The target was the Impact N-terminal domain-containing protein from the Parcubacteria group.

Target sequence: MNIIKNEKSSQVEAKHSKFLGFAFYVDKSEQVKAILESFEAKYQGAKHIVYAYRFLEGGVLREKFDNDKEPVGSAGQPILYLLQKKEVMNCLIVVVRYFGGTLLGTGGLVRAYTAAAQGTLEENL

Starting minibinder sequence: SEEDARAEGFQTVNDAFHMMLRGKDEEATKRKIREILKKLPVQTLRNAKDLAEWLVDLMEKSGAERHKRKFEAVLEVVKEVLGEAE

This is the structural model for those sequences.
Amino acid sequence: MNIIKNEKSSQVEAKHSKFLGFAFYVDKSEQVKAILESFEAKYQGAKHIVYAYRFLEGGVLREKFDNDKEPVGSAGQPILYLLQKKEVMNCLIVVVRYFGGTLLGTGGLVRAYTAAAQGTLEENL
Amino acid sequence: SEEDARAEGFQTVNDAFHMMLRGKDEEATKRKIREILKKLPVQTLRNAKDLAEWLVDLMEKSGAERHKRKFEAVLEVVKEVLGEAE
């Protein structure tokens, strides 16, 4: 089980789209809700606000992803998979995407979302 | 890299899933997916199998029955191709 050391951010650019990653320590559903609401307010110009989390709340494992209308399997799922495979706990990862005018296709989206999430965990576990 | 191999596995499963989602004839679509998968390295197929299994479980836990069935179809074809390659 790994806990993040810092609430780290990352940036990935692919085909002129920008992907901004953010990792947060969370152990309550109310914290997740507050963070996501702040992102909706702050990043109104974003094409997508994607997220995934894993945390224990009162001994109950909470896991979720949200693609925010990206294609199924291309965004939130890779992030949740990364958290599970690295055995990260009590973490919310949010990735904000700004569209850059060039389509990425499914493979490009998976790579970009994974890279942004990975960047928040690099040297941080 | 391990990161690249994982991304390739997800790309493989997602591409096949969307083919299953858009296809009007499941068996014809499976045949097309099979031909694509036969060209991939064995390690990519192993990654795809593990990810498809994980996605089937995830869709089941989420109650996403239609998506679950499409990932199950993909998993079936991956298992068949992997079985022939090993």

All structures and effects on binding described here were computed rather than measured, and may be mistaken.

Introducing N14V into the binder greatly raised its predicted affinity for the target. Asn14, in helix 1, had formed a hydrogen bond with the backbone of the target's Gly73 and rested against that glycine and Thr106. Valine gave up the bond but stayed against Gly73 and reached the target's Val110, suggesting that a compact nonpolar group suited this spot. Elsewhere, the binder's Asp15 gained a hydrogen bond to the target backbone at Gly107, while its His18 and Leu58 met the target's Thr106 and Gln77, respectively. This mutant became the parent.

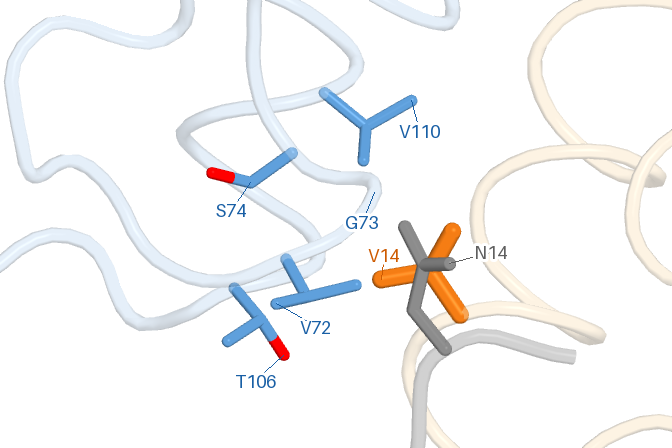
N14V with target residues Val72, Gly73, Ser74, Thr106 and Val110, showing the old side chain in gray, the new one in orange and the target's residues in blue. These views use one predicted model apiece and draw its polar contacts as dashes; the discussion ignores those that don't recur across predictions.

Q11H pushed predicted binding downward relative to that parent. In helix 1, Gln11 had lain against the target's Gly107 and hydrogen-bonded to its Arg111. Histidine retained only the glycine contact, so its rigid ring may have taken up room near the arginine without offering anything in return. The mutation was not kept.

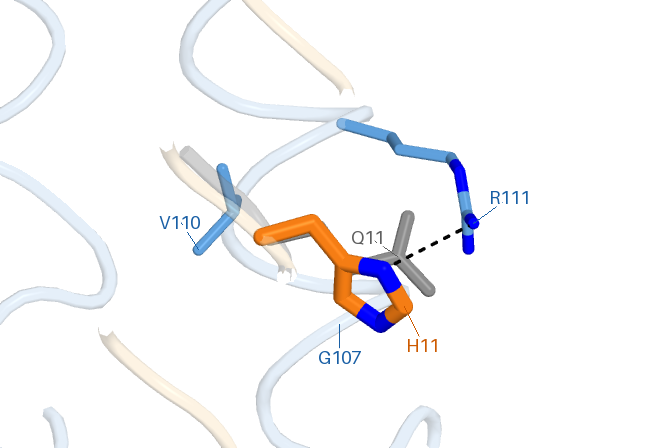
Q11H beside the target's Gly107, Val110 and Arg111.

Introduced together into helix 1, E3D and H18E gave a modelled affinity that was severely compromised. In the parent, Glu3 formed a salt bridge with the target's Lys86 and touched Gln118, while His18 lay against the target's Pro71 and Thr106 and hydrogen-bonded to the Val72 backbone. The mutant could not be placed reliably. A shorter acid might have fallen short of the lysine, and glutamate lacks histidine's ring and hydrogen-bond donor, but the two effects were not separated.

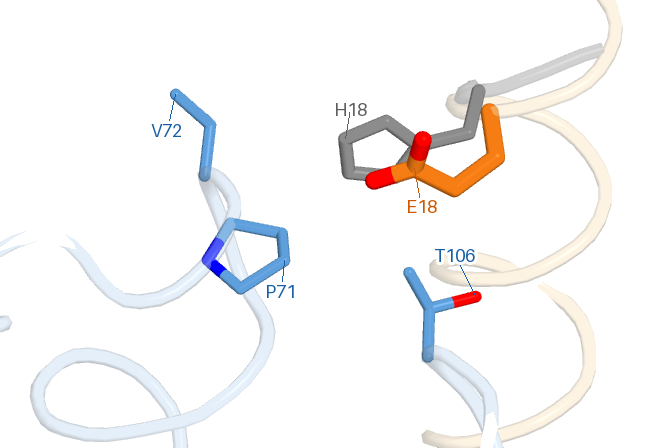
H18E near the target's Pro71, Val72 and Thr106, with the mutant superimposed on the parent's pose.

With E3L and W54N, predicted binding went down sharply, and no dependable complex emerged. Leucine could not preserve the salt bridge from the binder's Glu3 to the target's Lys86. Trp54, in helix 3, had covered the target's Gln77, Leu80, Tyr81 and Gln84 and hydrogen-bonded to the last of these. Asparagine was probably too small to span that surface, although either mutation could have contributed to the loss.

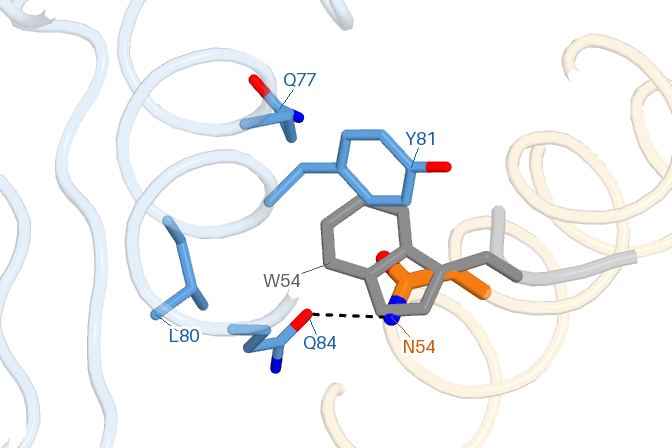
W54N with Gln77, Leu80, Tyr81 and Gln84 of the target.

Placing F10W in the binder lowered its computed affinity drastically. Phe10 projected from helix 1 into a site formed by the target's Gln77, Pro78, Tyr81 and Val110. The mutant had no trustworthy bound arrangement, so its contacts were unknown, but the larger indole plausibly exceeded the space that a phenyl ring had filled.

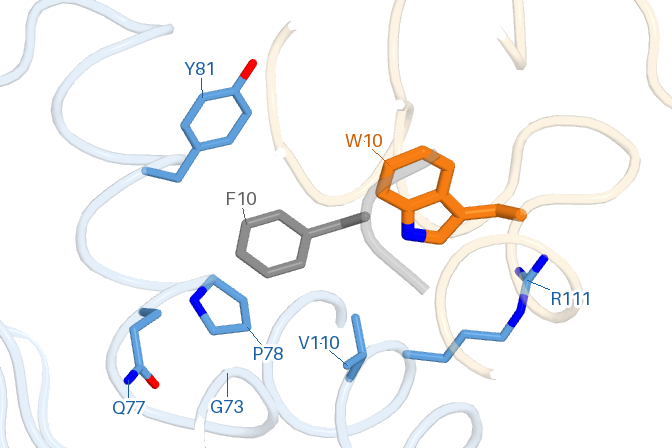
F10W overlaid on the parent's pose, among the target's Gly73, Gln77, Pro78, Tyr81, Val110 and Arg111.

F17Y moved predicted binding downward. Both the old and the new ring at this helix 1 position leaned on Val72 in a target loop, so the direct contacts did not explain the decline. The added hydroxyl may have been unfavorable beside a nonpolar side chain. The mutant model also brought the binder's Arg6 close to the target's Lys85, a possible source of repulsion.

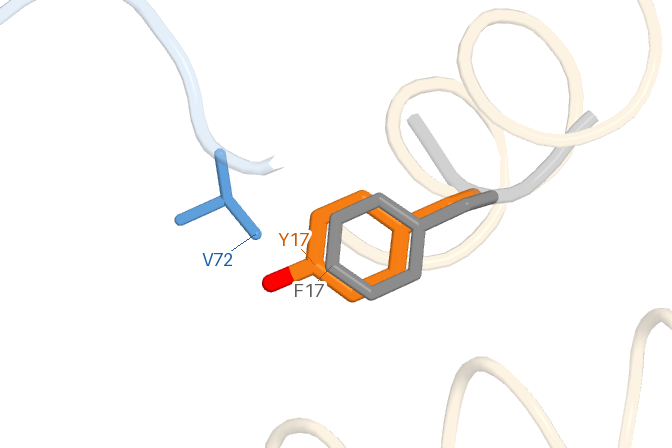
F17Y next to the target's Val72.

Combined in helix 1, E3R and F17I gave a predicted affinity far below the parent's, and the binder's position on the target became uncertain. Arginine put a positive charge where Glu3 had paired with the target's Lys86, and isoleucine replaced the flat ring that had covered the target's Val72. Charge repulsion and poorer packing were both reasonable explanations, but neither was tested alone.

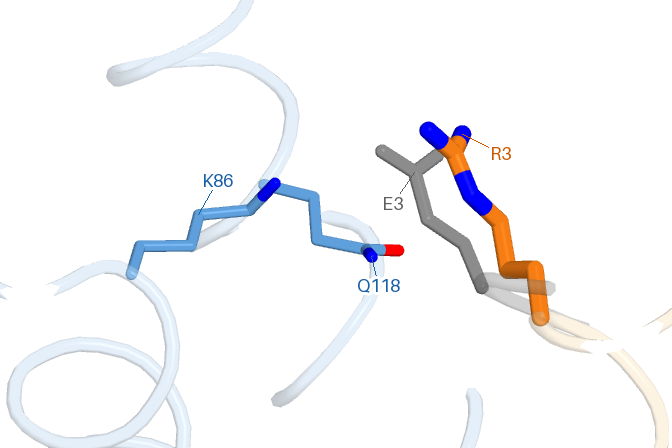
E3R with the target's Lys86 and Gln118.

When F10L was introduced, modelled binding went down. Leucine still reached the target's Pro78 and Val110 but lost the contacts that phenylalanine had made with Gln77 and Tyr81. Hydrophobic character alone therefore seemed insufficient at this position, where the breadth of a phenyl ring apparently helped to span the site.

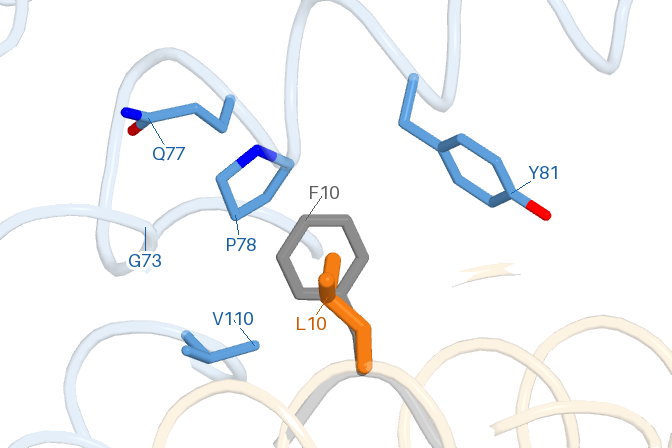
F10L among target residues Gly73, Gln77, Pro78, Tyr81 and Val110.

Introducing V14M greatly lowered the binder's expected affinity. Valine had fitted against the target's Gly73 and Val110, whereas the methionine mutant yielded no credible complex. Since both residues are nonpolar, shape was the likelier cause. A glycine lets a partner helix approach the backbone closely, which may have left little room for a long side chain.

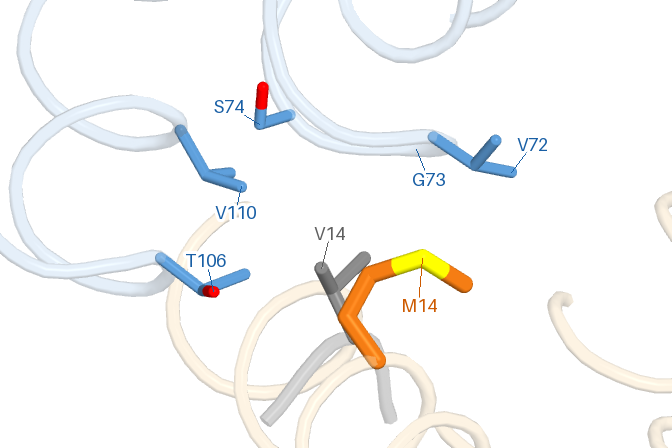
V14M with the target's Val72, Gly73, Ser74, Thr106 and Val110.

F10Y drove predicted binding steeply downward. Tyrosine kept contact with the target's Tyr81 and Val110 but lost Gln77 and Pro78, and the binder's Glu3 parted from the target's Lys86 and Gln118. The site may have been unable to accept the hydroxyl without displacing helix 1. Together with the tryptophan and leucine mutants, this suggested a close match to phenylalanine.

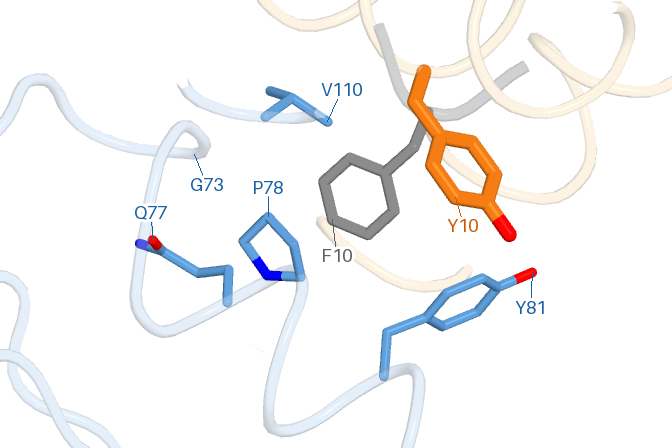
F10Y alongside Gly73, Gln77, Pro78, Tyr81 and Val110 of the target.

Made together in helix 1, E8Q and Q11D gave a computed affinity that was much reduced. The binder's Glu8 had only grazed the target's Arg111, while Gln11 had hydrogen-bonded to that arginine and touched the target's Gly107. No reliable structure of the mutant complex was obtained. Holding a short, charged aspartate against the glycine could have been costly, although a contribution from E8Q could not be excluded. The parent still carried N14V alone.

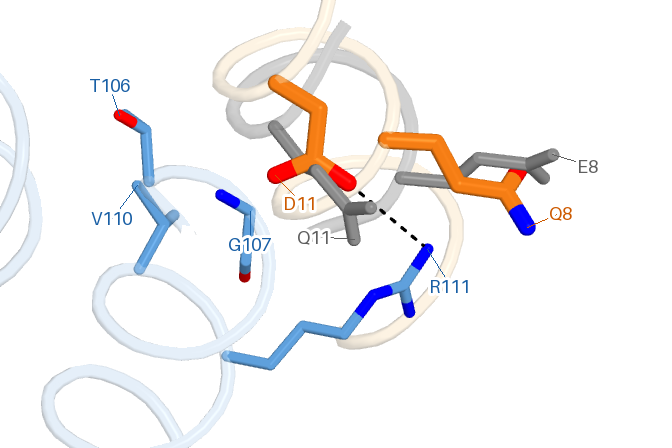
Q11D and E8Q near the target's Thr106, Gly107, Val110 and Arg111.

With Q11A, predicted binding went up. Alanine surrendered the hydrogen bond to the target's Arg111, yet nestled against Val110 and Arg111 as well as Gly107, and the binder's Glu8 now formed a salt bridge with the arginine. In binder helix 4, His67 gained contact with the target's Val72 as Phe71 lost it. A methyl group apparently fitted this surface better than glutamine or histidine, and the mutant became the new parent.

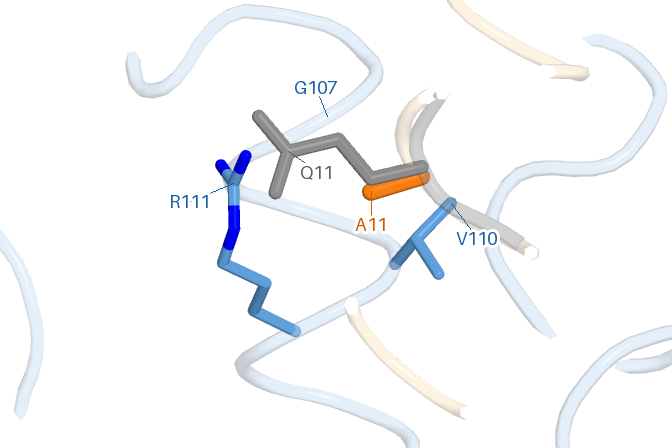
Q11A facing the target's Gly107, Val110 and Arg111.

Adding A7V and L51A raised the binder's predicted affinity. In helix 1, Ala7 had scarcely reached the target's Val110 and Thr114, whereas valine pressed against Arg111 and Thr114. In helix 3, shortening Leu51 removed most of its contact with the target's Tyr81. The binder's Arg6 now lay against that tyrosine and its Glu8 against the target's Arg111, while its His67 drew away from the target's Val72. Better filling at position 7 was a plausible explanation, but neither mutation was examined alone. Both were carried into the parent.

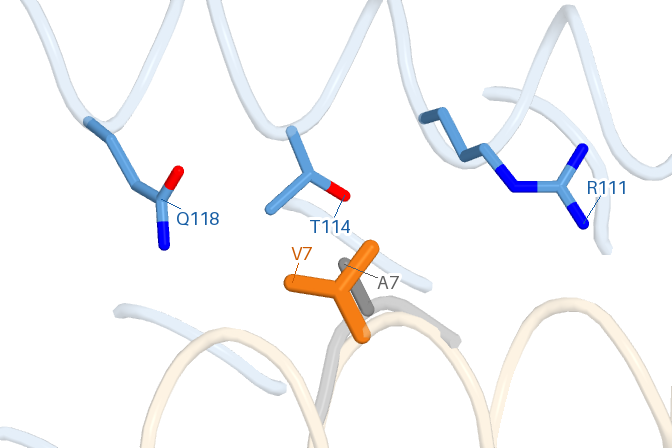
A7V with target residues Arg111, Thr114 and Gln118.

H18W pushed modelled binding essentially nowhere. Like histidine, tryptophan lay against the target's Pro71 and Thr106 and hydrogen-bonded to the backbone of Val72, and it also packed against that valine. Both rings carry an NH donor, which may explain why they were interchangeable here. The extra bulk brought no evident benefit, and His18 was retained.

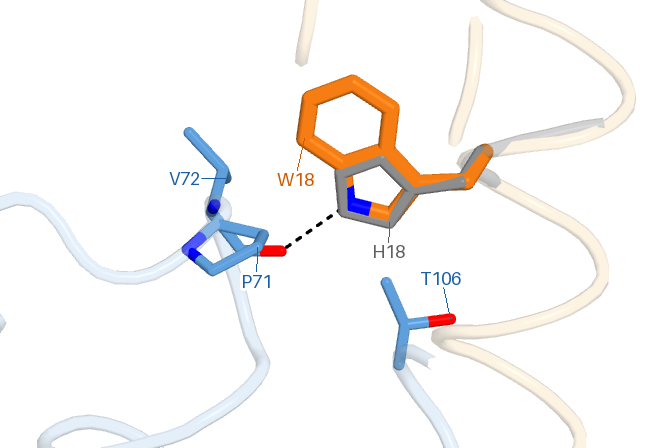
H18W beside the target's Pro71, Val72 and Thr106.

Introduced into helix 4, H67V gave a predicted affinity that was roughly conserved. Histidine and valine each only brushed the target's Val72, and although the binder's Phe71 regained contact with that residue, no clear advantage followed. Position 67 appeared to be peripheral, and the parent was left unchanged.

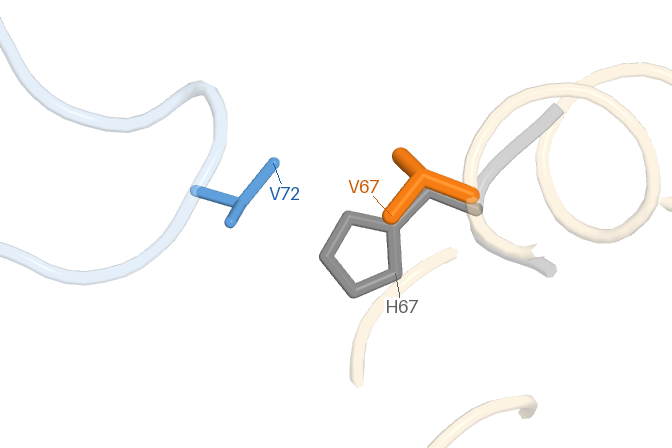
H67V near Val72 of the target.

With R6E, computed binding stayed about where it was. Arg6, in helix 1, had stretched along the target's Tyr81 and Lys85, and glutamate exchanged that packing for a salt bridge with the lysine. The more favorable charge may simply have offset the lost surface contact. The mutation was not adopted.

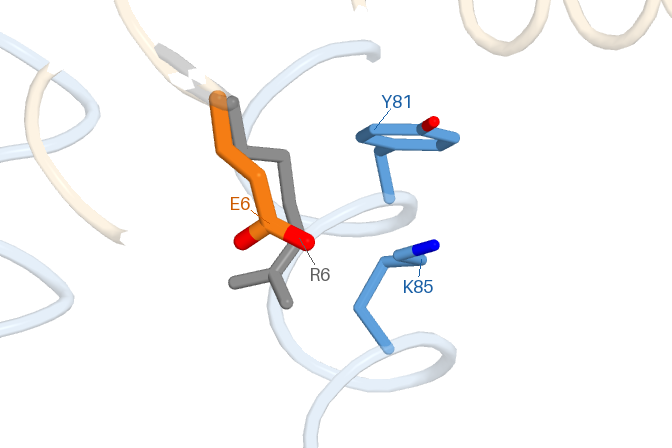
R6E with the target's Tyr81 and Lys85.

Introducing E8A kept the binder's predicted affinity close to the parent's. Glu8 had lain against the target's Arg111 and formed a salt bridge with it, whereas alanine hardly reached it. The ion pair therefore seemed to contribute little overall, as is common where water competes for surface charges, and it was probably not the main source of the earlier gain with Q11A. Glu8 remained in place.

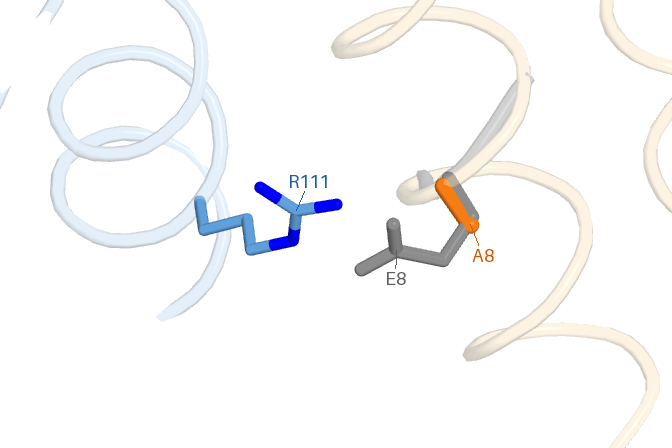
E8A next to the target's Arg111.

The best design of the series carried A7V, Q11A, N14V and L51A. It was predicted to bind far better than the starting design, and its interface was modelled with confidence.

Final minibinder sequence: SEEDARVEGFATVVDAFHMMLRGKDEEATKRKIREILKKLPVQTLRNAKDAAEWLVDLMEKSGAERHKRKFEAVLEVVKEVLGEAE

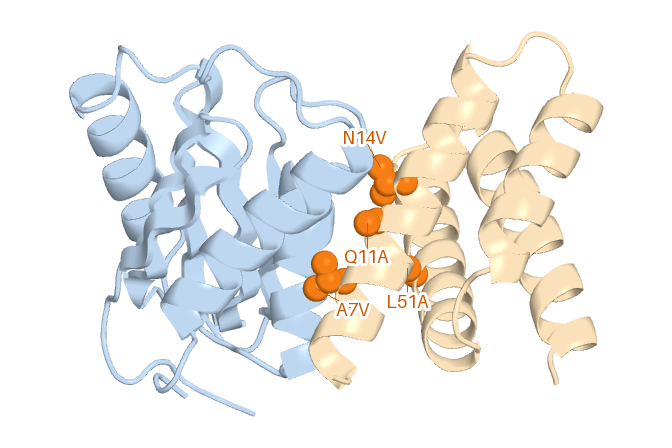
The whole final complex, with the target in pale blue, the binder in pale orange and the side chains that differ from the start as orange spheres.

Overall, the predictions favored a binder whose helix 1 presented closely sized nonpolar side chains. These were phenylalanine at position 10, among the target's Gln77, Pro78, Tyr81 and Val110; alanine at 11, against its Gly107, Val110 and Arg111; and valine at 14, against its Gly73 and Val110. Valine at 7 was favored in combination with alanine at 51. Along the target loop containing Val72, the models preferred phenylalanine at binder position 17 and accepted either histidine or tryptophan as a hydrogen-bonding ring at 18. The best model also paired the binder's Glu3 with the target's Lys86, hydrogen-bonded its Asp15 to the target's Thr106 and Gly107, and laid Trp54, Leu55 and Leu58 of helix 3 over the target surface around Gln77, although none of these binder residues was varied alone.

Binder positions 6, 8 and 67 tolerated the replacements tried. The predictions argued against a larger, smaller or more polar residue at 10, histidine at 11, a long side chain or asparagine at 14, and tyrosine at 17. On the weaker evidence of paired mutations, they also discouraged acids at 11 and 18, isoleucine at 17, and the replacement of Glu3 or Trp54.